# Shaping a nanobody interface against ClpS

The target is the ATP-dependent Clp protease adaptor protein ClpS from Bacteroidota, possibly a single domain of it: MATIEKTQTETDVLEYVAINNEIVLFNDDVNTFDHVINTLIRVCHHEELQAEQCALLVHYKGKCVVKTGTFDELKPQCSSLLEAGLSAEII

The starting binder is a nanobody (VHH): QVQLQESGGGLVQPGGSLRLSCAASGFTISSYTMSWVRQAPGEGREWVSVIFRRSGRAYYVDSVKGRFTIARDNVKNTLYLLMDSLKSDDTAVYYCAKNMLLRPSGLDAYWGQGTQVTVSS

This is the structural model for those sequences.
């Protein structure tokens, strides 16, 4: 039945669309390396080495992807990064 | 009062070596991420190396990897930069910094006075 197939296909498409968001952290001139590292560990649950490398990438390349997930998963984390004074966006 | 005093710079030939020192007072260097920054004539400040406070891991800008080593002596409360295989491009005033901002700026509060390194053929 064509109706059943259309419903199944729409569900599959919605599941794919929901998964591929990223929090991107951008460089700034107000935050210290230590503050960024501690915040990434606390908010995004980075291991210490991961947070260190992200902070270096933000310094060198201007930005770093710090978390991936669904929008609903990332929204509270991105809000916490912004509350900590970091320059973060969900993309 | 936080104070940082760099020393150990000088004039060297290409391929030479120097050891820079940064004596710290008013704080314990192991309690903060410490870094070396340099500024060549007419240029902005360039981050050179960092040693992270908890891990003790050291990272370097690509242009000095394998040639420079950052180290700290917690007994003397002193940060070092060991520089080998020096090149003319390494000519700069070198500063140590406490708790470095992500982007070095003229507003960073915790720099030393700097020590001049000149690599001249």
């Amino acid at each position: 039945m064509a109706t059943i197939e259309k419903t199944q296909t729409e569900t599959d498409v919605l599941e794919y669309v929901a998964i591929n968001n990223e929090i991107v952290l951008f460089n700034d001139d107000v935050n210290t390396f230590d503050h960024v590292i501690n915040t990434l560990i606390r908010v995004c649950h980075h291991e210490e080495l991961q947070a260190e490398q992200c902070a270096l990438l933000v310094h060198y390349k201007g930005k770093c992807v710090v978390k991936t997930g669904t929008f609903d998963e990332l929204k509270p984390q991105c809000s916490s990064l912004l509350e900590a004074g970091l320059s973060a966006e969900i993309i | 009062q936080v104070q940082l005093q760099e020393s150990g710079g000088g004039l060297v030939q290409p391929g030479g070596s120097l050891r820079l020192s940064c004596a710290a007072s008013g704080f314990t260097i192991s309690s903060y991420t410490m870094s070396w920054v340099r500024q060549a004539p007419g240029e902005g400040r360039e981050w050179v190396s960092v040693i992270f406070r908890r891990s003790g891991r050291a990272y370097y800008v690509d242009s000095v990897k394998g040639r420079f080593t950052i180290a700290r002596d917690n007994v003397k409360n002193t940060l070092y930069l060991l520089m080998d295989s020096l090149k003319s491009d390494d000519t700069a005033v070198y500063y140590c910094a406490k708790n470095m901002l992500l982007r070095p700026s003229g507003l960073d509060a915790y720099w030393g006075q700097g020590t001049q390194v000149t690599v001249s053929s």

Numbering runs sequentially along each chain and follows no antibody scheme. The site on the target includes an acidic loop from Asn27 to Thr32, a helix beginning at Phe33, and a helical stretch from Glu48 to Tyr60. The binder's CDR3 loop lies along the target loop, its CDR1 meets target Asp34, and its CDR2 faces the helices around target Glu52.

Every structure here, and every gain, loss or lack of change, is a computational estimate and has not been measured. Each variant is built from and compared with the current lead, the best design so far.

## CDR3 and the acidic loop

Is predicted binding preserved, improved or reduced following L102F+R103K?

Result: Reduced. Binder Leu102 rests against target Phe33 and Val36. Phenylalanine keeps those neighbours and reaches others, including target Leu25, Ala55 and Val58, while binder Lys103 repeats the arginine's contacts. The ring may crowd its recess, although this pair alone cannot separate the swaps.

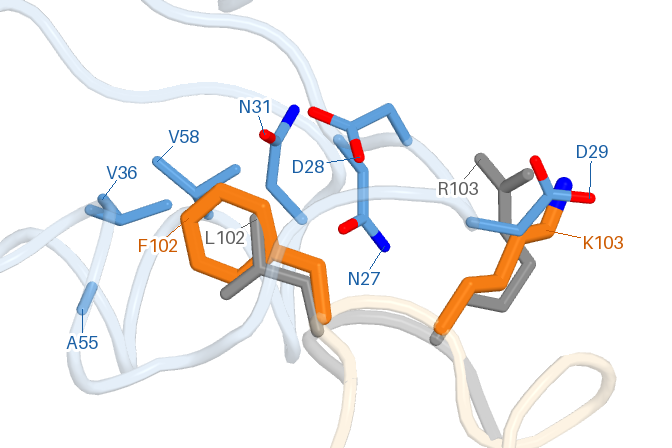
L102F+R103K, with old side chains gray, new ones orange, and target residues including Asp28, Val36 and Val58 blue. These views use one predicted model apiece and draw its polar contacts as dashes; some don't hold up in repeat predictions, and the text doesn't count them.

Might the R53H+L101Q variant be expected to bind the target more poorly?

Result: No; binding should be similar. Binder Arg53 only grazes target Asp34 and Asn38, and histidine grazes Asp34. Binder Gln101 keeps the leucine's contact with target Val30 and trades Thr32 for Asp29 and Asn31. The exchange appears roughly even, and neither swap is kept.

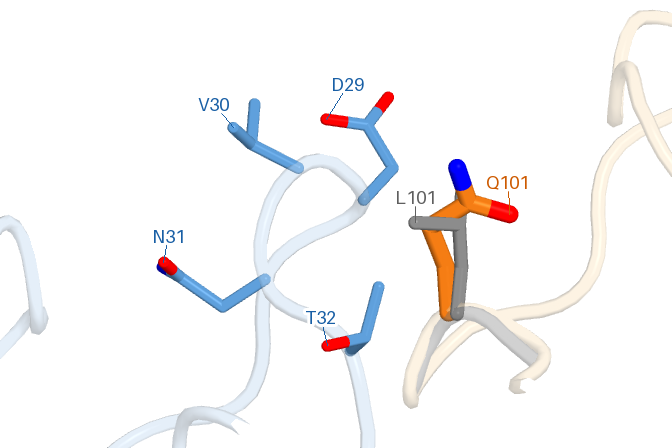
L101Q beside target Asp29, Val30, Asn31 and Thr32.

Does R103K compromise recognition of the target?

Result: No, predicted recognition is about the same, and the lead stays. Binder Lys103 keeps the positive charge near target Asp28 and Asp29 and the backbone hydrogen bond to Asp28, and also touches Asn27. Since lysine alone is tolerated, L102F probably caused the earlier loss.

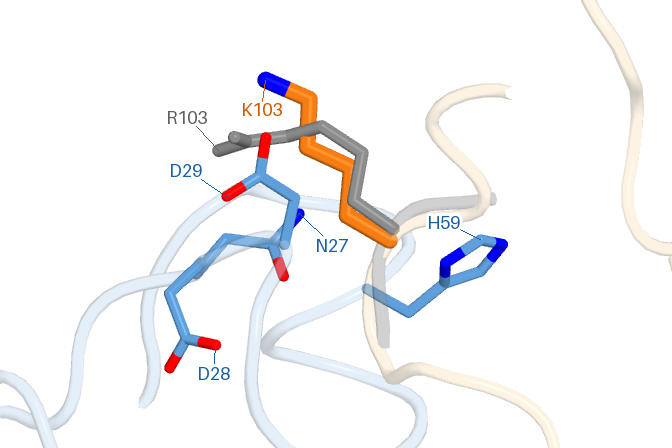
R103K with target Asn27, Asp28, Asp29 and His59.

Does L101V hurt or help binding to the target?

Result: It is predicted to help, and this variant becomes the current lead. Binder Leu101 touches target Val30 and Thr32, whereas valine sits against Asn31. Binder Pro104 loses contact with target His59. A shorter side chain may fit the loop more easily, though the contacts offer no clear explanation.

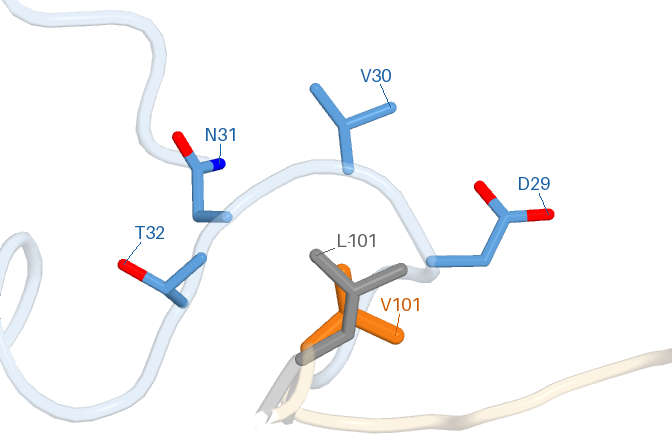
L101V next to target Asp29, Val30, Asn31 and Thr32.

## The helical face and its neighbouring recess

Is binding preserved, improved or reduced following R57G?

Result: Reduced, by prediction. Binder Arg57 lies against target Leu49 and forms a salt bridge with Glu52. Glycine makes no lasting contact, and binder Val61 also leaves target Tyr60. Losing the charge pair and the long side chain is the likely cost.

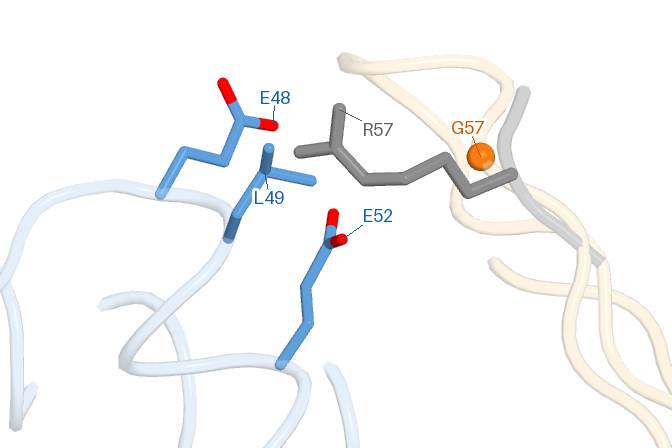
R57G with target Glu48, Leu49 and Glu52.

Might the L102D variant be expected to bind more poorly?

Result: Yes, much poorer binding is expected. Binder Leu102 nestles against target Phe33 and Val36 while its backbone hydrogen-bonds to Asn31 and His59. The aspartate variant cannot be placed reliably, so its contacts are unknown. Burying a negative charge among nonpolar groups, beside an acidic loop, is probably very costly.

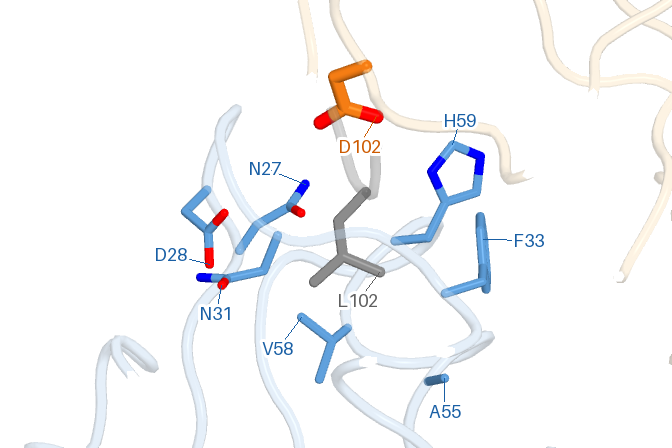
L102D laid onto the earlier design's pose, with target residues including Asp28, Asn31, Phe33 and His59.

Does F52R+R54P compromise recognition of the target?

Result: Yes, predicted recognition is severely compromised. In the current lead, binder Phe52 touches target Phe33, Ile37, Glu52 and Leu56, while binder Arg54 hydrogen-bonds to target Asn38 and touches Glu48. No trustworthy arrangement emerges for the variant. Arginine may suit the largely nonpolar patch badly, and proline may distort CDR2; either or both could be responsible.

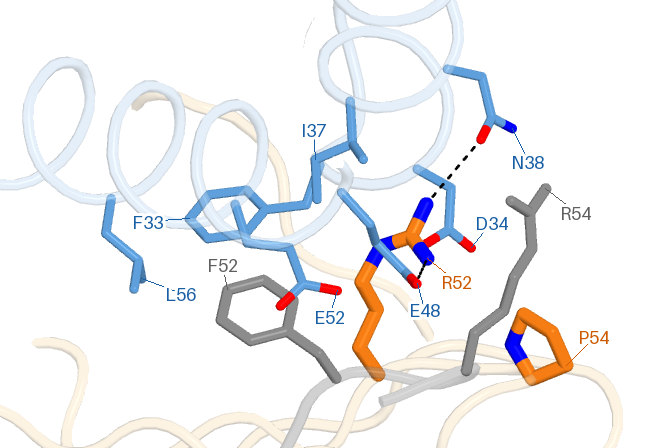
F52R+R54P with target residues including Phe33, Ile37, Asn38 and Glu48.

Does T33V+R103Y hurt or help binding?

Result: It hurts predicted binding. Binder Val33 keeps the backbone hydrogen bond to target Asp34 but lacks the hydroxyl with which threonine also bonds there. Binder Tyr103 keeps the backbone bond to target Asp28 but loses the arginine's packing along Asn27 to Asp29.

Among other shifts, binder Arg57 loses its salt bridge to target Glu52, while binder Arg53 gains one to target Glu48. Both swaps plausibly weaken the match to an acidic surface, but their shares are unknown.

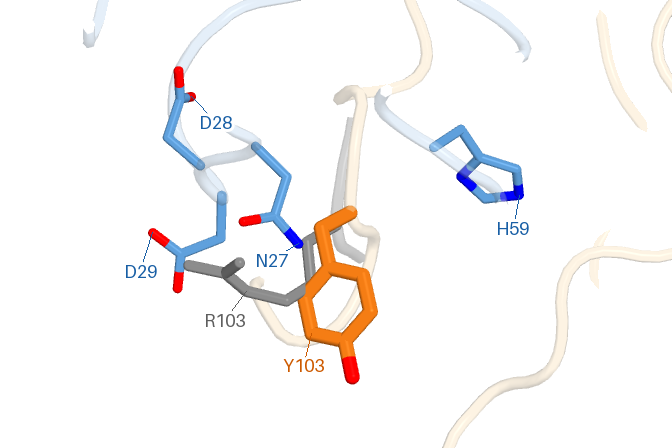
R103Y beside target Asn27, Asp28, Asp29 and His59.

Is binding preserved, improved or reduced following F52Y?

Result: Computed binding is reduced. Binder Tyr52 still meets target Phe33, Ile37 and Glu52, but no longer Leu56. Binder Asn99 loses hydrogen bonds to target Thr32 and Asp34, and new contacts elsewhere do not compensate. The added hydroxyl may sit awkwardly in this patch and shift the interface.

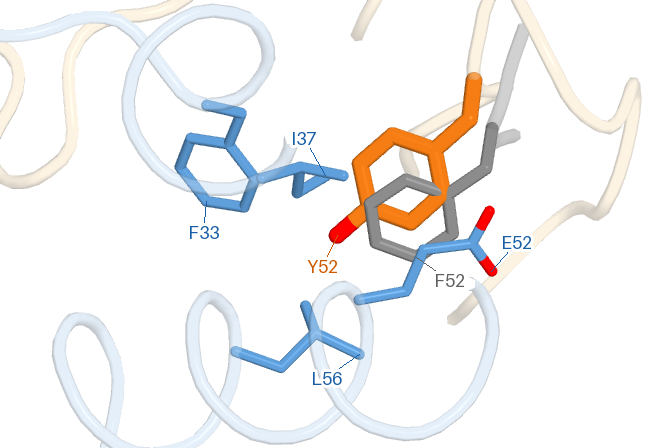
F52Y among target Phe33, Ile37, Glu52 and Leu56.

Might the R54Y variant be expected to bind the target more poorly?

Result: Yes, far poorer binding is expected. Binder Arg54 hydrogen-bonds to target Asn38 and lies against Glu48; with tyrosine, the complex is too uncertain to interpret. A flexible, positive side chain may suit this polar, acidic edge better than a rigid ring. Losing it could also have contributed to the F52R+R54P outcome.

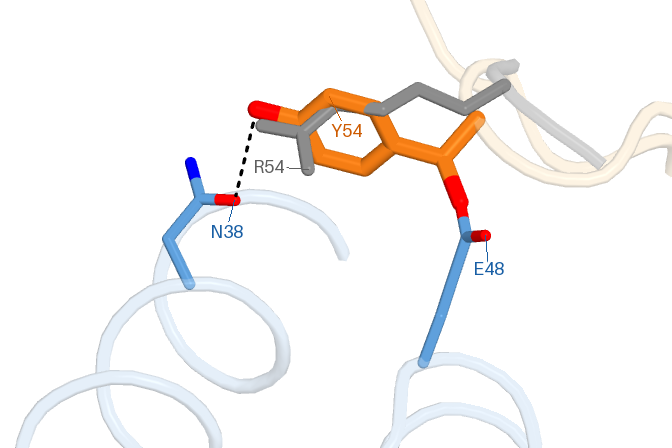
R54Y with target Asn38 and Glu48.

Does R53G+A58T compromise recognition of the target?

Result: No, predicted recognition improves, and both swaps join Val101 in the current lead. Before the change, binder Arg53 forms a salt bridge with target Asp34 and a hydrogen bond to Asn38. Glycine gives these up, and binder position 58 has no persistent target contact as either alanine or threonine.

Meanwhile, binder Thr33 gains contact with target Phe33, and binder Leu102 with target Val58, while binder Val61 leaves target Tyr60. The benefit may come indirectly from how CDR2 settles, and neither swap can be credited alone.

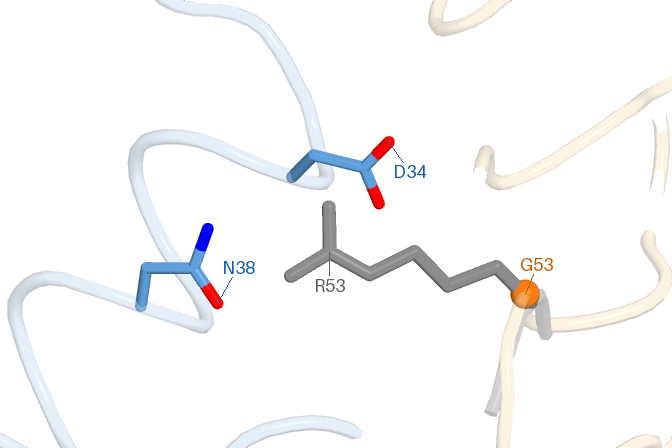
R53G beside target Asp34 and Asn38.

## CDR2 and CDR3 across the site

Does R57Y+R103I hurt or help binding to the target?

Result: It is predicted to hurt greatly. Binder Tyr57 still touches target Leu49 but cannot form the salt bridge to Glu52. Binder Ile103 retains the arginine's contacts with target Asn27, Asp28 and Asp29, while binder Leu102 loses target Val58. Removing positive charge from both acidic regions may explain such a large drop despite similar packing.

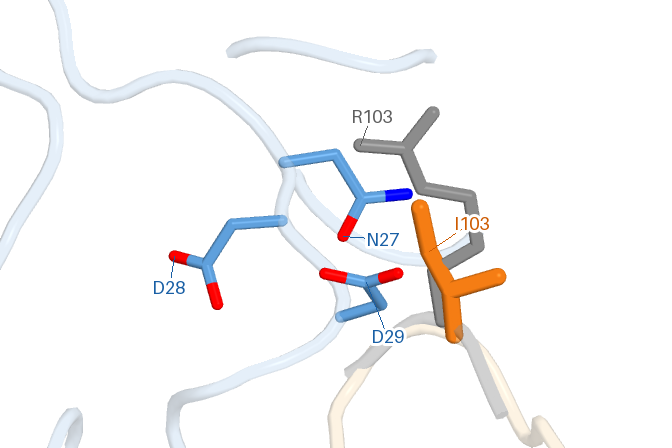
R103I with target Asn27, Asp28 and Asp29.

Is binding preserved, improved or reduced following V101L?

Result: Modelled binding is reduced, so valine stays. In the current lead, binder Val101 touches target Asp29, Val30 and Asn31. Leucine returns to Val30 and Thr32, and binder Leu102 slips away from target Val58. Glutamine earlier reached the same residues as valine with no gain, albeit alongside R53H, so compactness may matter more than those particular contacts.

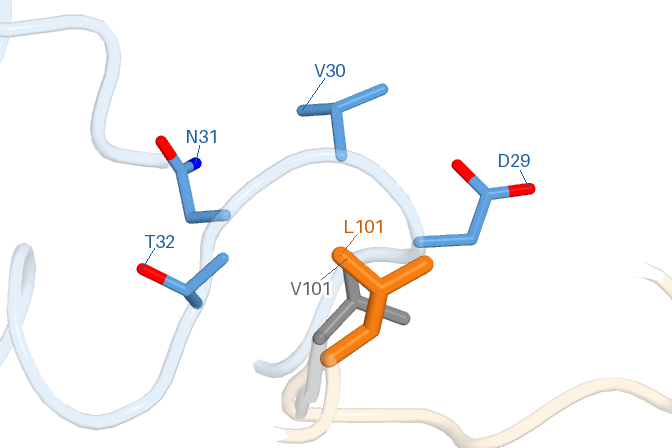
V101L next to target Asp29, Val30, Asn31 and Thr32.

Might the R57E variant be expected to bind more poorly?

Result: Yes, poorer binding is expected. Binder Glu57 keeps the contact with target Leu49 but loses the salt bridge, bringing a like charge toward target Glu52. Together with the glycine and tyrosine variants, this suggests that touching Leu49 is insufficient and that the positive charge matters.

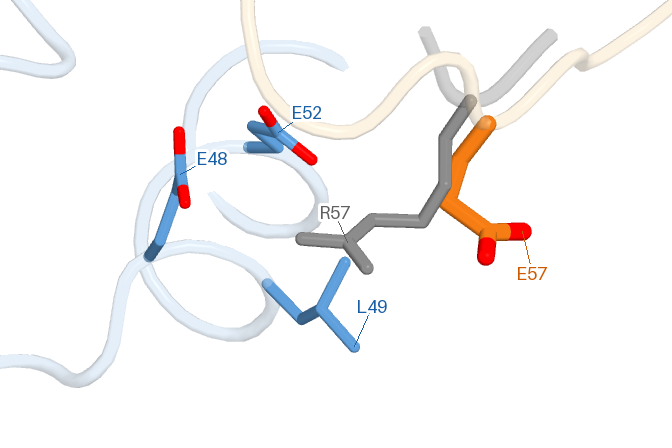
R57E beside target Glu48, Leu49 and Glu52.

Does V101P+D108N compromise recognition of the target?

Result: No, predicted recognition improves greatly, and this variant becomes the current lead. Binder Pro101 exchanges the valine's contacts along target Asp29 to Asn31 for a backbone hydrogen bond to His59. Binder Asp108 has no stable target contact, whereas asparagine touches target Val30 and hydrogen-bonds to its backbone.

The surroundings adjust too. Binder Trp47 switches from packing to a backbone hydrogen bond with target Tyr60, which binder Tyr59 now touches, and binder Phe52 gains contact with target Phe33. Binder Leu102 and Arg103 lose backbone bonds to target His59 and Asp28, respectively. Proline may stiffen CDR3 in a favorable shape, and asparagine removes a negative charge near the acidic loop, but neither is tested alone.

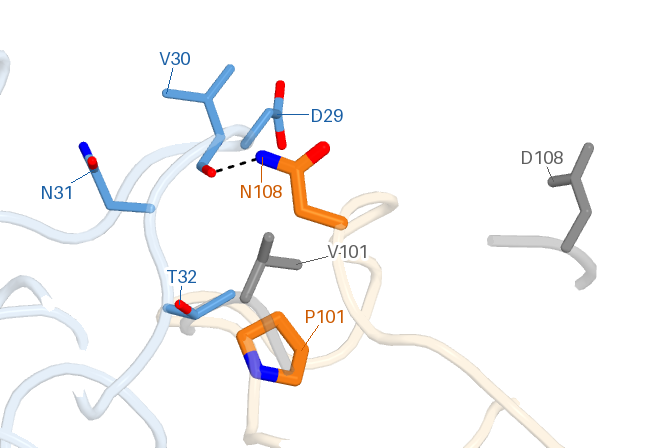
V101P+D108N with target Asp29, Val30, Asn31 and Thr32.

Does F52W+L102V hurt or help binding?

Result: It hurts, by prediction, and neither swap is kept. Binder Trp52 touches the same target residues as phenylalanine. Binder Val102 keeps the backbone bond to target Asn31 but loses the leucine's contacts with Phe33 and Val58, meeting Asp28 and Thr32 instead. Valine may be too short for the recess, although the bulkier tryptophan could also contribute.

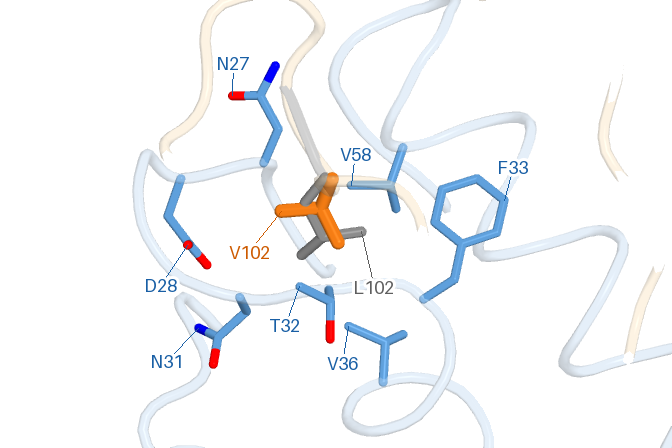
L102V among target residues including Asn31, Phe33, Val36 and Val58.

## The whole interface

The best design carries R53G+A58T+L101P+D108N. It is predicted to bind far better than the starting nanobody, and its interface is modelled with confidence.

Its sequence is: QVQLQESGGGLVQPGGSLRLSCAASGFTISSYTMSWVRQAPGEGREWVSVIFGRSGRTYYVDSVKGRFTIARDNVKNTLYLLMDSLKSDDTAVYYCAKNMPLRPSGLNAYWGQGTQVTVSS

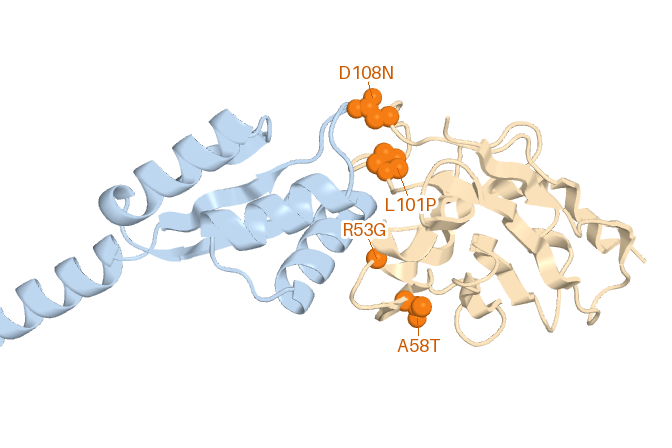
The final complex, with the target pale blue, the binder pale orange, and side chains that differ from the start as orange spheres.

What does this target want from a binder?

The predictions favor a closely fitted nonpolar centre around target Phe33, supplied by binder Phe52 and Leu102. Every variant that changes either fares worse, though only F52Y and L102D are tested alone. Around that centre, binder Thr33 and Asn99 hydrogen-bond to target Asp34, and the backbones of binder Met100 and Leu102 pair with target Phe33 and Asn31.

At the acidic edges, the predictions favor positive side chains: binder Arg57 for target Glu52, and arginine or lysine at binder position 103 for target Asp28 and Asp29. Binder Arg54 also appears worth keeping, although it is not among the final design's main contacts. Not every salt bridge is needed, since binder Arg53 can give way to glycine when paired with Thr58.

In CDR3, the predictions favor a compact residue at binder position 101, with valine ahead of leucine, and proline best when combined with neutral Asn108. They argue against adding charge or a hydroxyl to the nonpolar centre, resizing its side chains, or removing the positive charge that faces target Glu52.